# Nanobody substitutions against a GreA/GreB C-terminal domain protein

The target was the transcription elongation factor GreA/GreB C-terminal domain-containing protein from Falsihalocynthiibacter arcticus.

Target sequence: MALRVSIILLYRRCRFFSGKFVVAFGAEVDVMAEDDTRRTFRIVGEDEADPAHGLIAPYSPLGDALLSAELGSIVEWRKPAGTVDLVIVAIRFP

Starting nanobody, numbered sequentially along the chain: QVQLVESGGGLVQPGRSLRLSCAASGYSLKYLNSAWYRQAPGKQRELVASIAIDGSTDYADSVKGRFTISRDNGKNTVYLQMNSLKPEDTAVYYCNVGGRDYWGQGTQVTVSS

A model of the two together, with the target as the first chain:
């Protein structure tokens, strides 16, 4: 817990100074798949996770793919059926 | 899957200009950060210019004031306008979108008397 908080603070400081936003714990993220579908996810604690409603844990396959991703980047979501590319089109910190 | 085609390179004299193009397919560039990199013989690939999805730009110190990155979302193309070219700008130029570790063949720019 303490190490993760320290890493997040250092990461946010560097990214914010550069003017770039990255996905972090607690973020709400809009992604766009190759079929142009736009979906919204929020990275939440494992106790709050509810994948059916877009609330994903940070260490799930999707959470891992999204964490630290930059706005305007492509990330890979590795699913059992195959890999899906997602474009990070919006990041919000509600 | 994204495909990138770089073009516009050539042999030019010092002080002249070239305009590089990078045509993208697969994804719309309006949702993607784009960048130009270059690699001279015996050197590592270096960032030259970047343009974020909000249109903000950044440049390597060695090219500031001479190079301009731009994007045309209607043509799904990113450009690099290179003015006042110097022999030190001689390199293969590559475009990149979305931060993927995916590189095409690039386009050669040679600046020589």
């Amino acid at each position: 817990m303490a190490l993760r908080v320290s890493i997040i603070l250092l990461y946010r400081r560097c990214r914010f100074f550069s003017g770039k936003f990255v996905v972090a714990f607690g973020a709400e993220v809009d992604v766009m798949a190759e079929d142009d579908t736009r979906r919204t996810f929020r990275i939440v604690g494992e106790d709050e996770a509810d994948p059916a409603h877009g609330l994903i844990a940070p260490y799930s396959p999707l959470g891992d793919a999204l964490l630290s991703a930059e706005l305007g980047s492509i990330v890979e979501w590795r699913k059992p059926a195959g890999t899906v590319d997602l474009v990070i089109v919006a990041i919000r910190f509600p | 899957q994204v495909q990138l085609v770089e073009s516009g390179g050539g042999l030019v004299q010092p002080g002249r200009s070239l305009r590089l193009s990078c045509a993208a397919s697969g994804y719309s560039l309006k949702y993607l950060n784009s960048a130009w990199y270059r690699q001279a013989p015996g050197k590592q690939r270096e960032l030259v210019a970047s343009i974020a999805i909000d249109g903000s730009t950044d440049y390597a110190d060695s090219v500031k004031g001479r190079f301009t990155i731009s994007r045309d979302n209607g043509k799904n193309t990113v450009y690099l306008q290179m003015n006042s070219l110097k022999p030190e700008d001689t390199a293969v130029y590559y475009c990149n979108v979305g931060g993927r570790d995916y590189w095409g063949q690039g386009t050669q720019v040679t600046v020589s008397s």

All structures and binding outcomes below were computed, and none was measured.

## Mutant 1: N33Y, G98D

N33Y in CDR1 with G98D in CDR3 came out far behind the starting design in the prediction. The binder's Asn33 had hydrogen-bonded to the backbones of target Leu71 and Gly72, and its Gly98 to that of target Ile74. The mutant had no reliable pose, perhaps because larger side chains crowded this close approach.

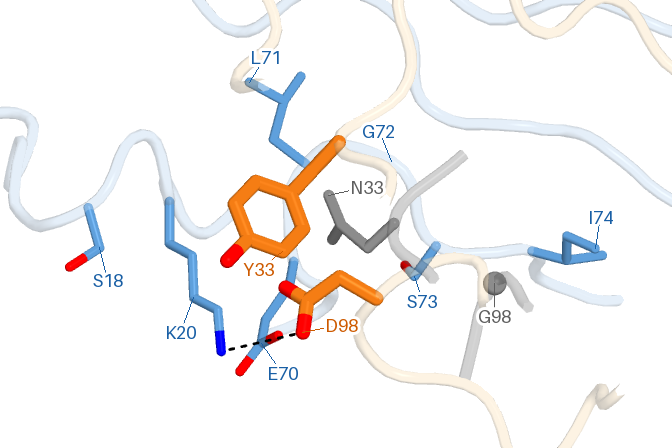
N33Y and G98D near target Leu71, Gly72 and Ile74, with old side chains gray, new ones orange and target residues blue. In every panel, a dashed line is a polar contact in that particular model; the text follows the consensus of the predictions, so the two can differ.

## Mutant 2: L32M

With L32M in CDR1, the prediction fell far behind the incumbent, still the starting design. Leu32 had packed against target Ile74 and Val87, whereas the methionine mutant could not be placed confidently. Both residues are hydrophobic, so leucine's branched shape probably mattered.

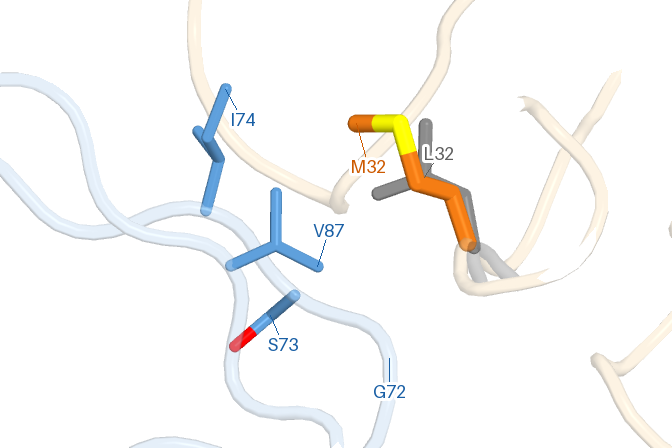
L32M beside target Ile74 and Val87.

## Mutant 3: Y27R, L32R

The CDR1 pair Y27R and L32R finished far behind in the prediction. Tyr27 had hydrogen-bonded to target Glu34 and shared the Ile74 and Val87 surface with Leu32. No dependable pose emerged. Charge in place of Leu32 was a plausible cause, though neither substitution was tested alone.

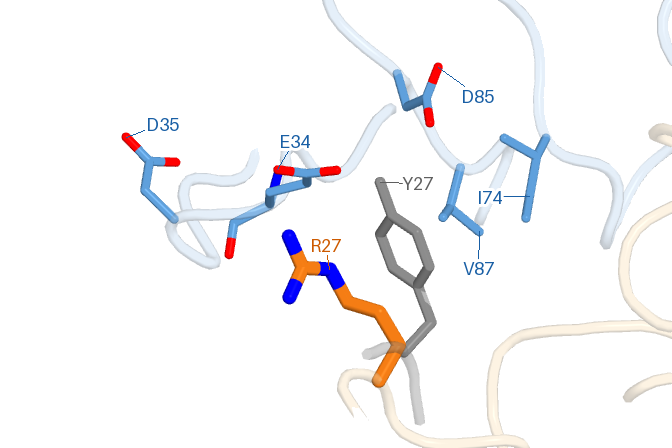
Y27R laid onto the earlier pose, near target Glu34, Asp85 and Val87.

## Mutant 4: R100K

R100K in CDR3 came out ahead in the prediction and became the incumbent. Like arginine, Lys100 lay against target Ile74 and formed salt bridges with Glu76 and Asp85. Both side chains offer a hydrocarbon stem and a positive tip, and the unchanged contacts did not explain the gain.

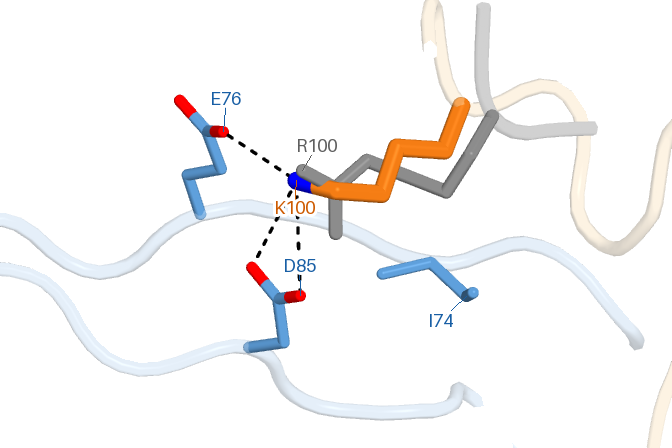
R100K with target Ile74, Glu76 and Asp85.

## Mutant 5: A52H, I53V

A52H and I53V, both in CDR2, moved the design ahead in the prediction and were carried forward. Ala52 had made no lasting contact, but His52 reached target Phe17 and Lys20, while the smaller Val53 preserved isoleucine's packing on target Leu71. The ring's added contact may have helped, although the substitutions were not separated.

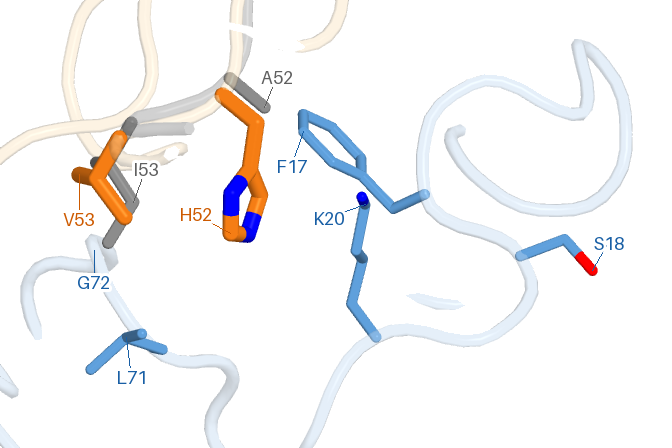
A52H and I53V near target Phe17, Lys20 and Leu71.

## Mutant 6: H52D, K100R

Combining H52D with the reversion K100R left the mutant behind in the prediction. Asp52 still touched target Lys20 but lost histidine's contact with Phe17. Arg100 retained target Ile74 and the Asp85 salt bridge, but not the bridge to Glu76. Either loss could have contributed.

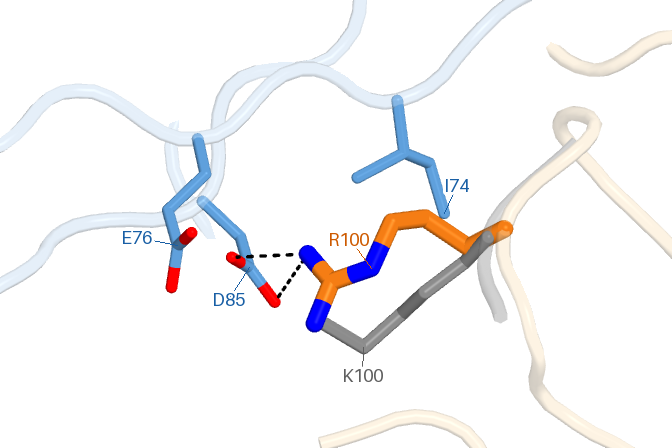
K100R beside target Ile74, Glu76 and Asp85.

## Mutant 7: N33P, G98P

The prediction put N33P with G98P far behind the incumbent. There, Asn33 rested against target Phe17 and Gly72, and both replaced residues formed backbone hydrogen bonds with the target. Proline lacks an amide hydrogen and restricts the backbone, which may explain why no credible pose remained.

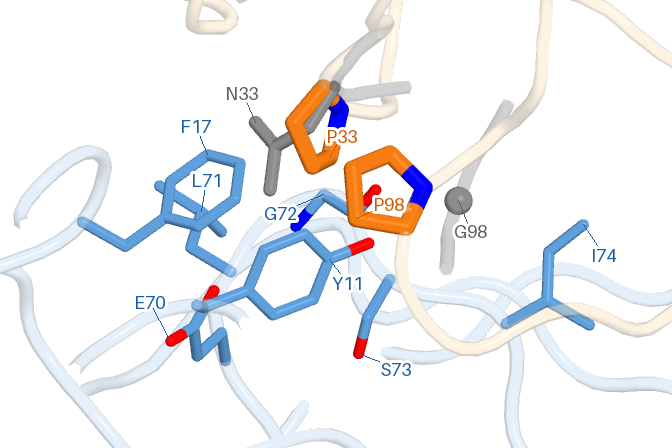
N33P and G98P laid onto the earlier pose, near target Phe17, Gly72 and Ile74.

## Mutant 8: Y27E, Y59R

Y27E, paired with Y59R in CDR2, came out behind in the prediction. The incumbent's Tyr27 covered target Glu34, Ile74, Asp85 and Val87 and hydrogen-bonded to the Asp85 backbone. Glu27 only grazed Glu34 and Val87, and the pose shifted. Binder position 59 made no steady contact in either form, so repulsion between Glu27 and the acidic target surface seemed the likelier cause.

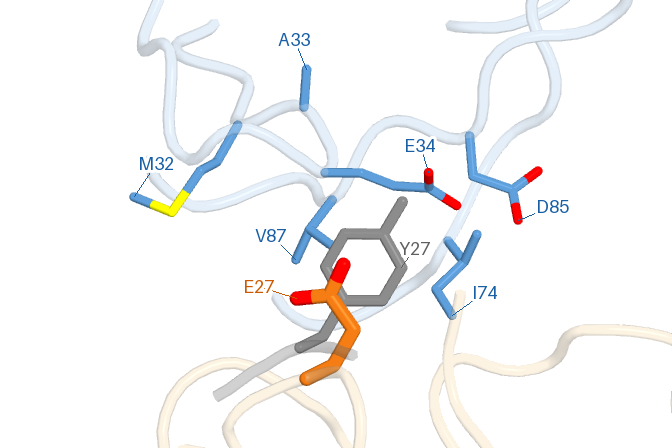
Y27E near target Glu34, Asp85 and Val87.

## Mutant 9: Y31G, H52E

Y31G in CDR1 together with H52E dropped far behind in the prediction. Tyr31 had packed against target Met32 and Val89, whereas glycine merely brushed Gly72 and Val87. Glu52 lost target Phe17 and scarcely reached Lys20, and the binder's Val53 let go of target Leu71. Removing both rings probably stripped away too much packing.

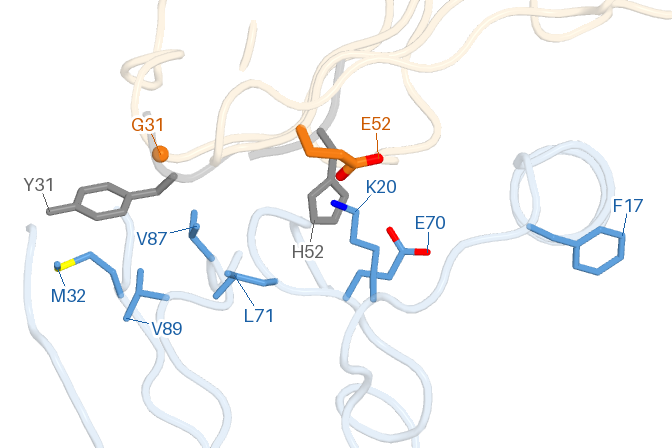
Y31G and H52E with target Phe17, Lys20, Met32 and Val89.

## Mutant 10: Y27D

On its own, Y27D landed behind in the prediction. Aspartate gave up tyrosine's packing and backbone hydrogen bond, keeping only faint contact with target Glu34 and Val87. The binder's Asn33 gained a hydrogen bond to target Glu70, but its Lys100 lost the Glu76 salt bridge. As with glutamate, negative charge appeared ill suited to position 27.

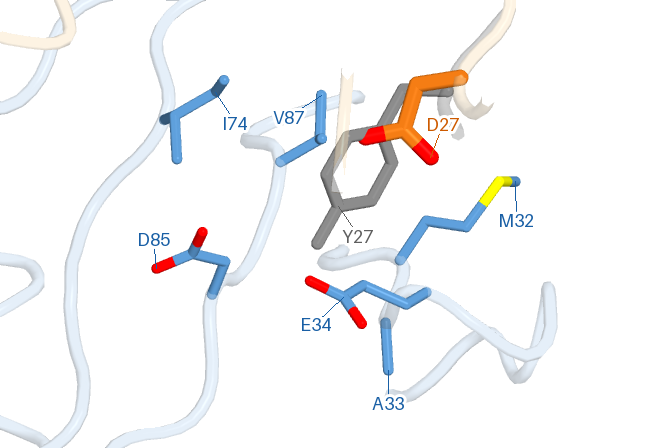
Y27D near target Glu34, Asp85 and Val87.

## Mutant 11: D54N, G99P

D54N in CDR2 and G99P in CDR3 came out far behind in the prediction. Asp54 had formed a salt bridge with target Lys20, which neutral asparagine cannot do. Gly99 had no steady contact, but proline there might have distorted the loop beside Gly98. The mutant's placement was too uncertain to assign contacts.

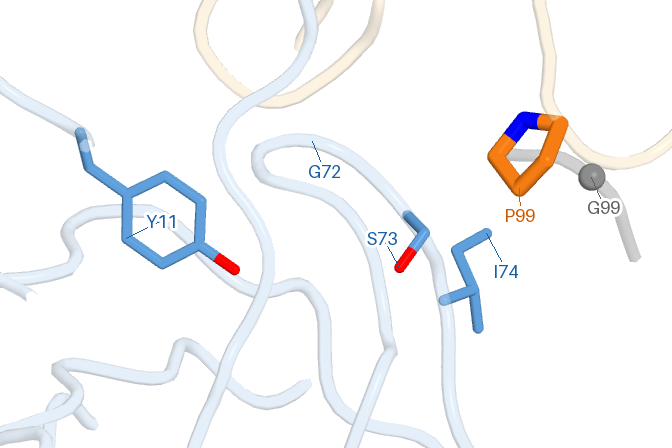
G99P near target Tyr11, Ser73 and Ile74.

## Mutant 12: D54G, G99P

Pairing D54G with G99P also ended far behind in the prediction, without a trustworthy pose. Both this mutant and the last removed the charge facing target Lys20 and stiffened CDR3, so the two effects could not be told apart.

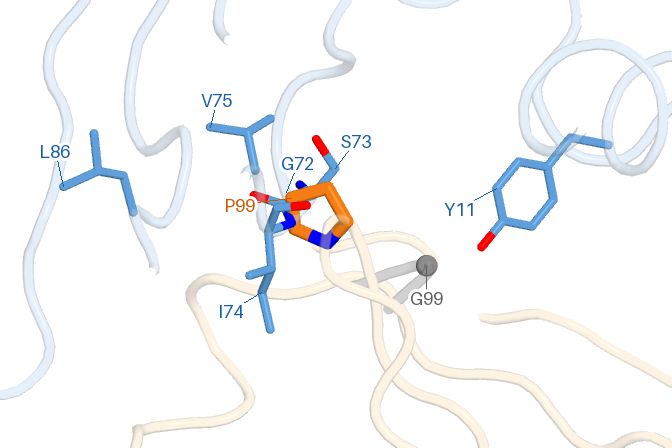
G99P laid onto the earlier pose, near target Tyr11, Ser73 and Ile74.

## Mutant 13: G98E

The single substitution G98E fell far behind in the prediction. Gly98 had paired its backbone with that of target Ile74, and glutamate left no convincing pose. Together with the aspartate and proline mutants, this suggested a need for glycine's small size or backbone freedom.

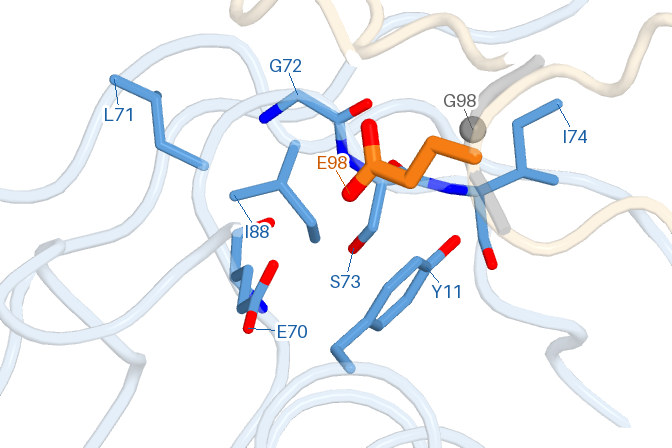
G98E laid onto the earlier pose, near target Gly72, Ser73 and Ile74.

## Mutant 14: Y27H

Y27H came out about level with the incumbent in the prediction and was not kept. Histidine still packed against target Glu34 and Val87 but lost tyrosine's contacts with Ile74 and Asp85. Those lost contacts were apparently dispensable.

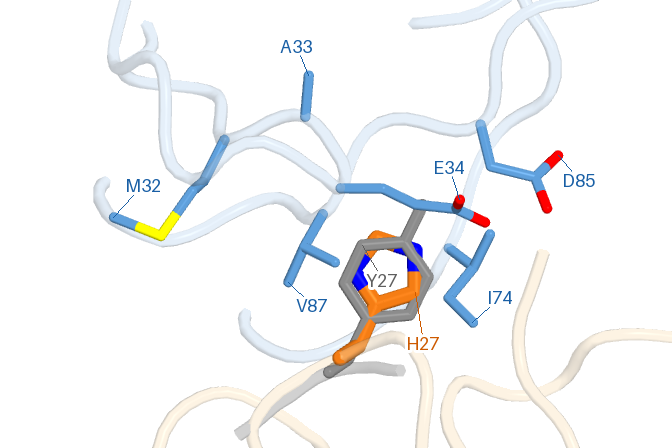
Y27H beside target Glu34 and Val87.

## Mutant 15: Y27R, S56D

Y27R with S56D in CDR2 pulled ahead in the prediction and became the incumbent. Arg27 kept tyrosine's packing on target Glu34 and Val87 and its hydrogen bond to the Asp85 backbone. It lost Ile74 but added bonds to the backbones of Met32 and Ala33, as suits a long side chain rich in hydrogen-bond donors.

Ser56 had hydrogen-bonded to target Lys20, whereas Asp56 packed against it and formed a salt bridge. Either substitution could have supplied the gain. The tolerance of Arg27 also pointed to L32R as the likelier problem in mutant 3.

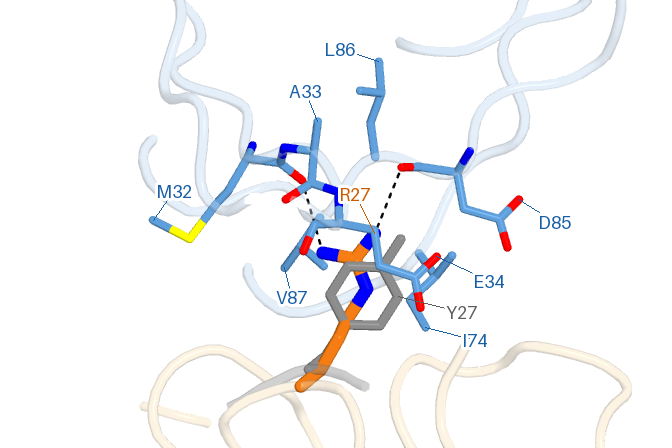
Y27R with target Met32, Ala33, Glu34, Asp85 and Val87.

## Mutant 16: L32N

L32N finished far behind the incumbent in the prediction. Leucine's packing on target Ile74 and Val87 gave way to an unresolved pose. Asparagine is branched but polar, so this site seemed to need hydrophobicity as well as shape.

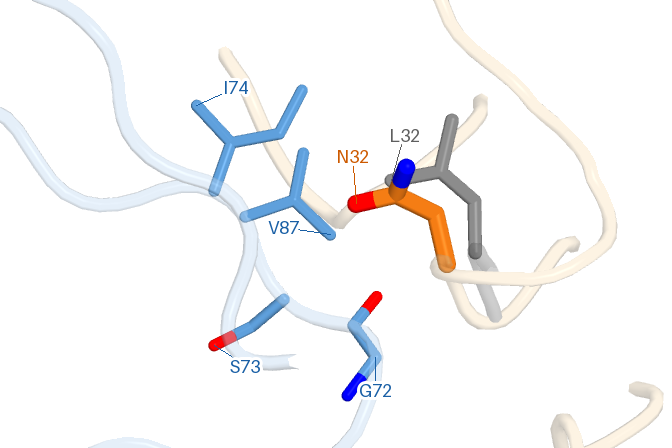
L32N laid onto the earlier pose, beside target Ile74 and Val87.

## The final design

Mutant 15 was the best overall, carrying Y27R, A52H, I53V, S56D and R100K. It came out far ahead of the starting design in the prediction, with a confidently modelled interface.

Final sequence: QVQLVESGGGLVQPGRSLRLSCAASGRSLKYLNSAWYRQAPGKQRELVASIHVDGDTDYADSVKGRFTISRDNGKNTVYLQMNSLKPEDTAVYYCNVGGKDYWGQGTQVTVSS

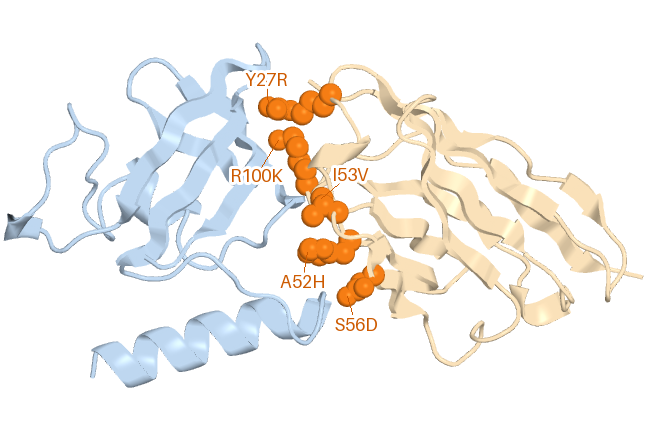
The final complex, with the target pale blue, the binder pale orange and side chains that differ from the start as orange spheres.

## What the predictions favor

At the center, the predictions favor close backbone pairing, with binder Asn33 against target Gly72 and binder Gly98 against target Ile74. Beside these, they favor Leu32 on target Ile74 and Val87, and Tyr31 on target Met32 and Val89. Methionine or asparagine at binder position 32, or glutamate at 98, was enough to lose a reliable pose.

In CDR2, they favor a ring such as His52 against target Phe17, a branched hydrophobic residue at 53 against Leu71, and aspartates at 54 and 56 facing Lys20. These preferences rest on paired substitutions and are less certain individually.

On the target's acidic side, they favor Lys100 over arginine for reaching Glu76 and Asp85. Binder position 27 suits a residue that packs on target Glu34 and Val87, either tyrosine, histidine or an arginine that also bonds to the nearby backbone.

Acids at binder positions 27 and 52 are best avoided, as are prolines at 33, 98 and 99, although the prolines and the acids at 52 were only tested alongside other substitutions.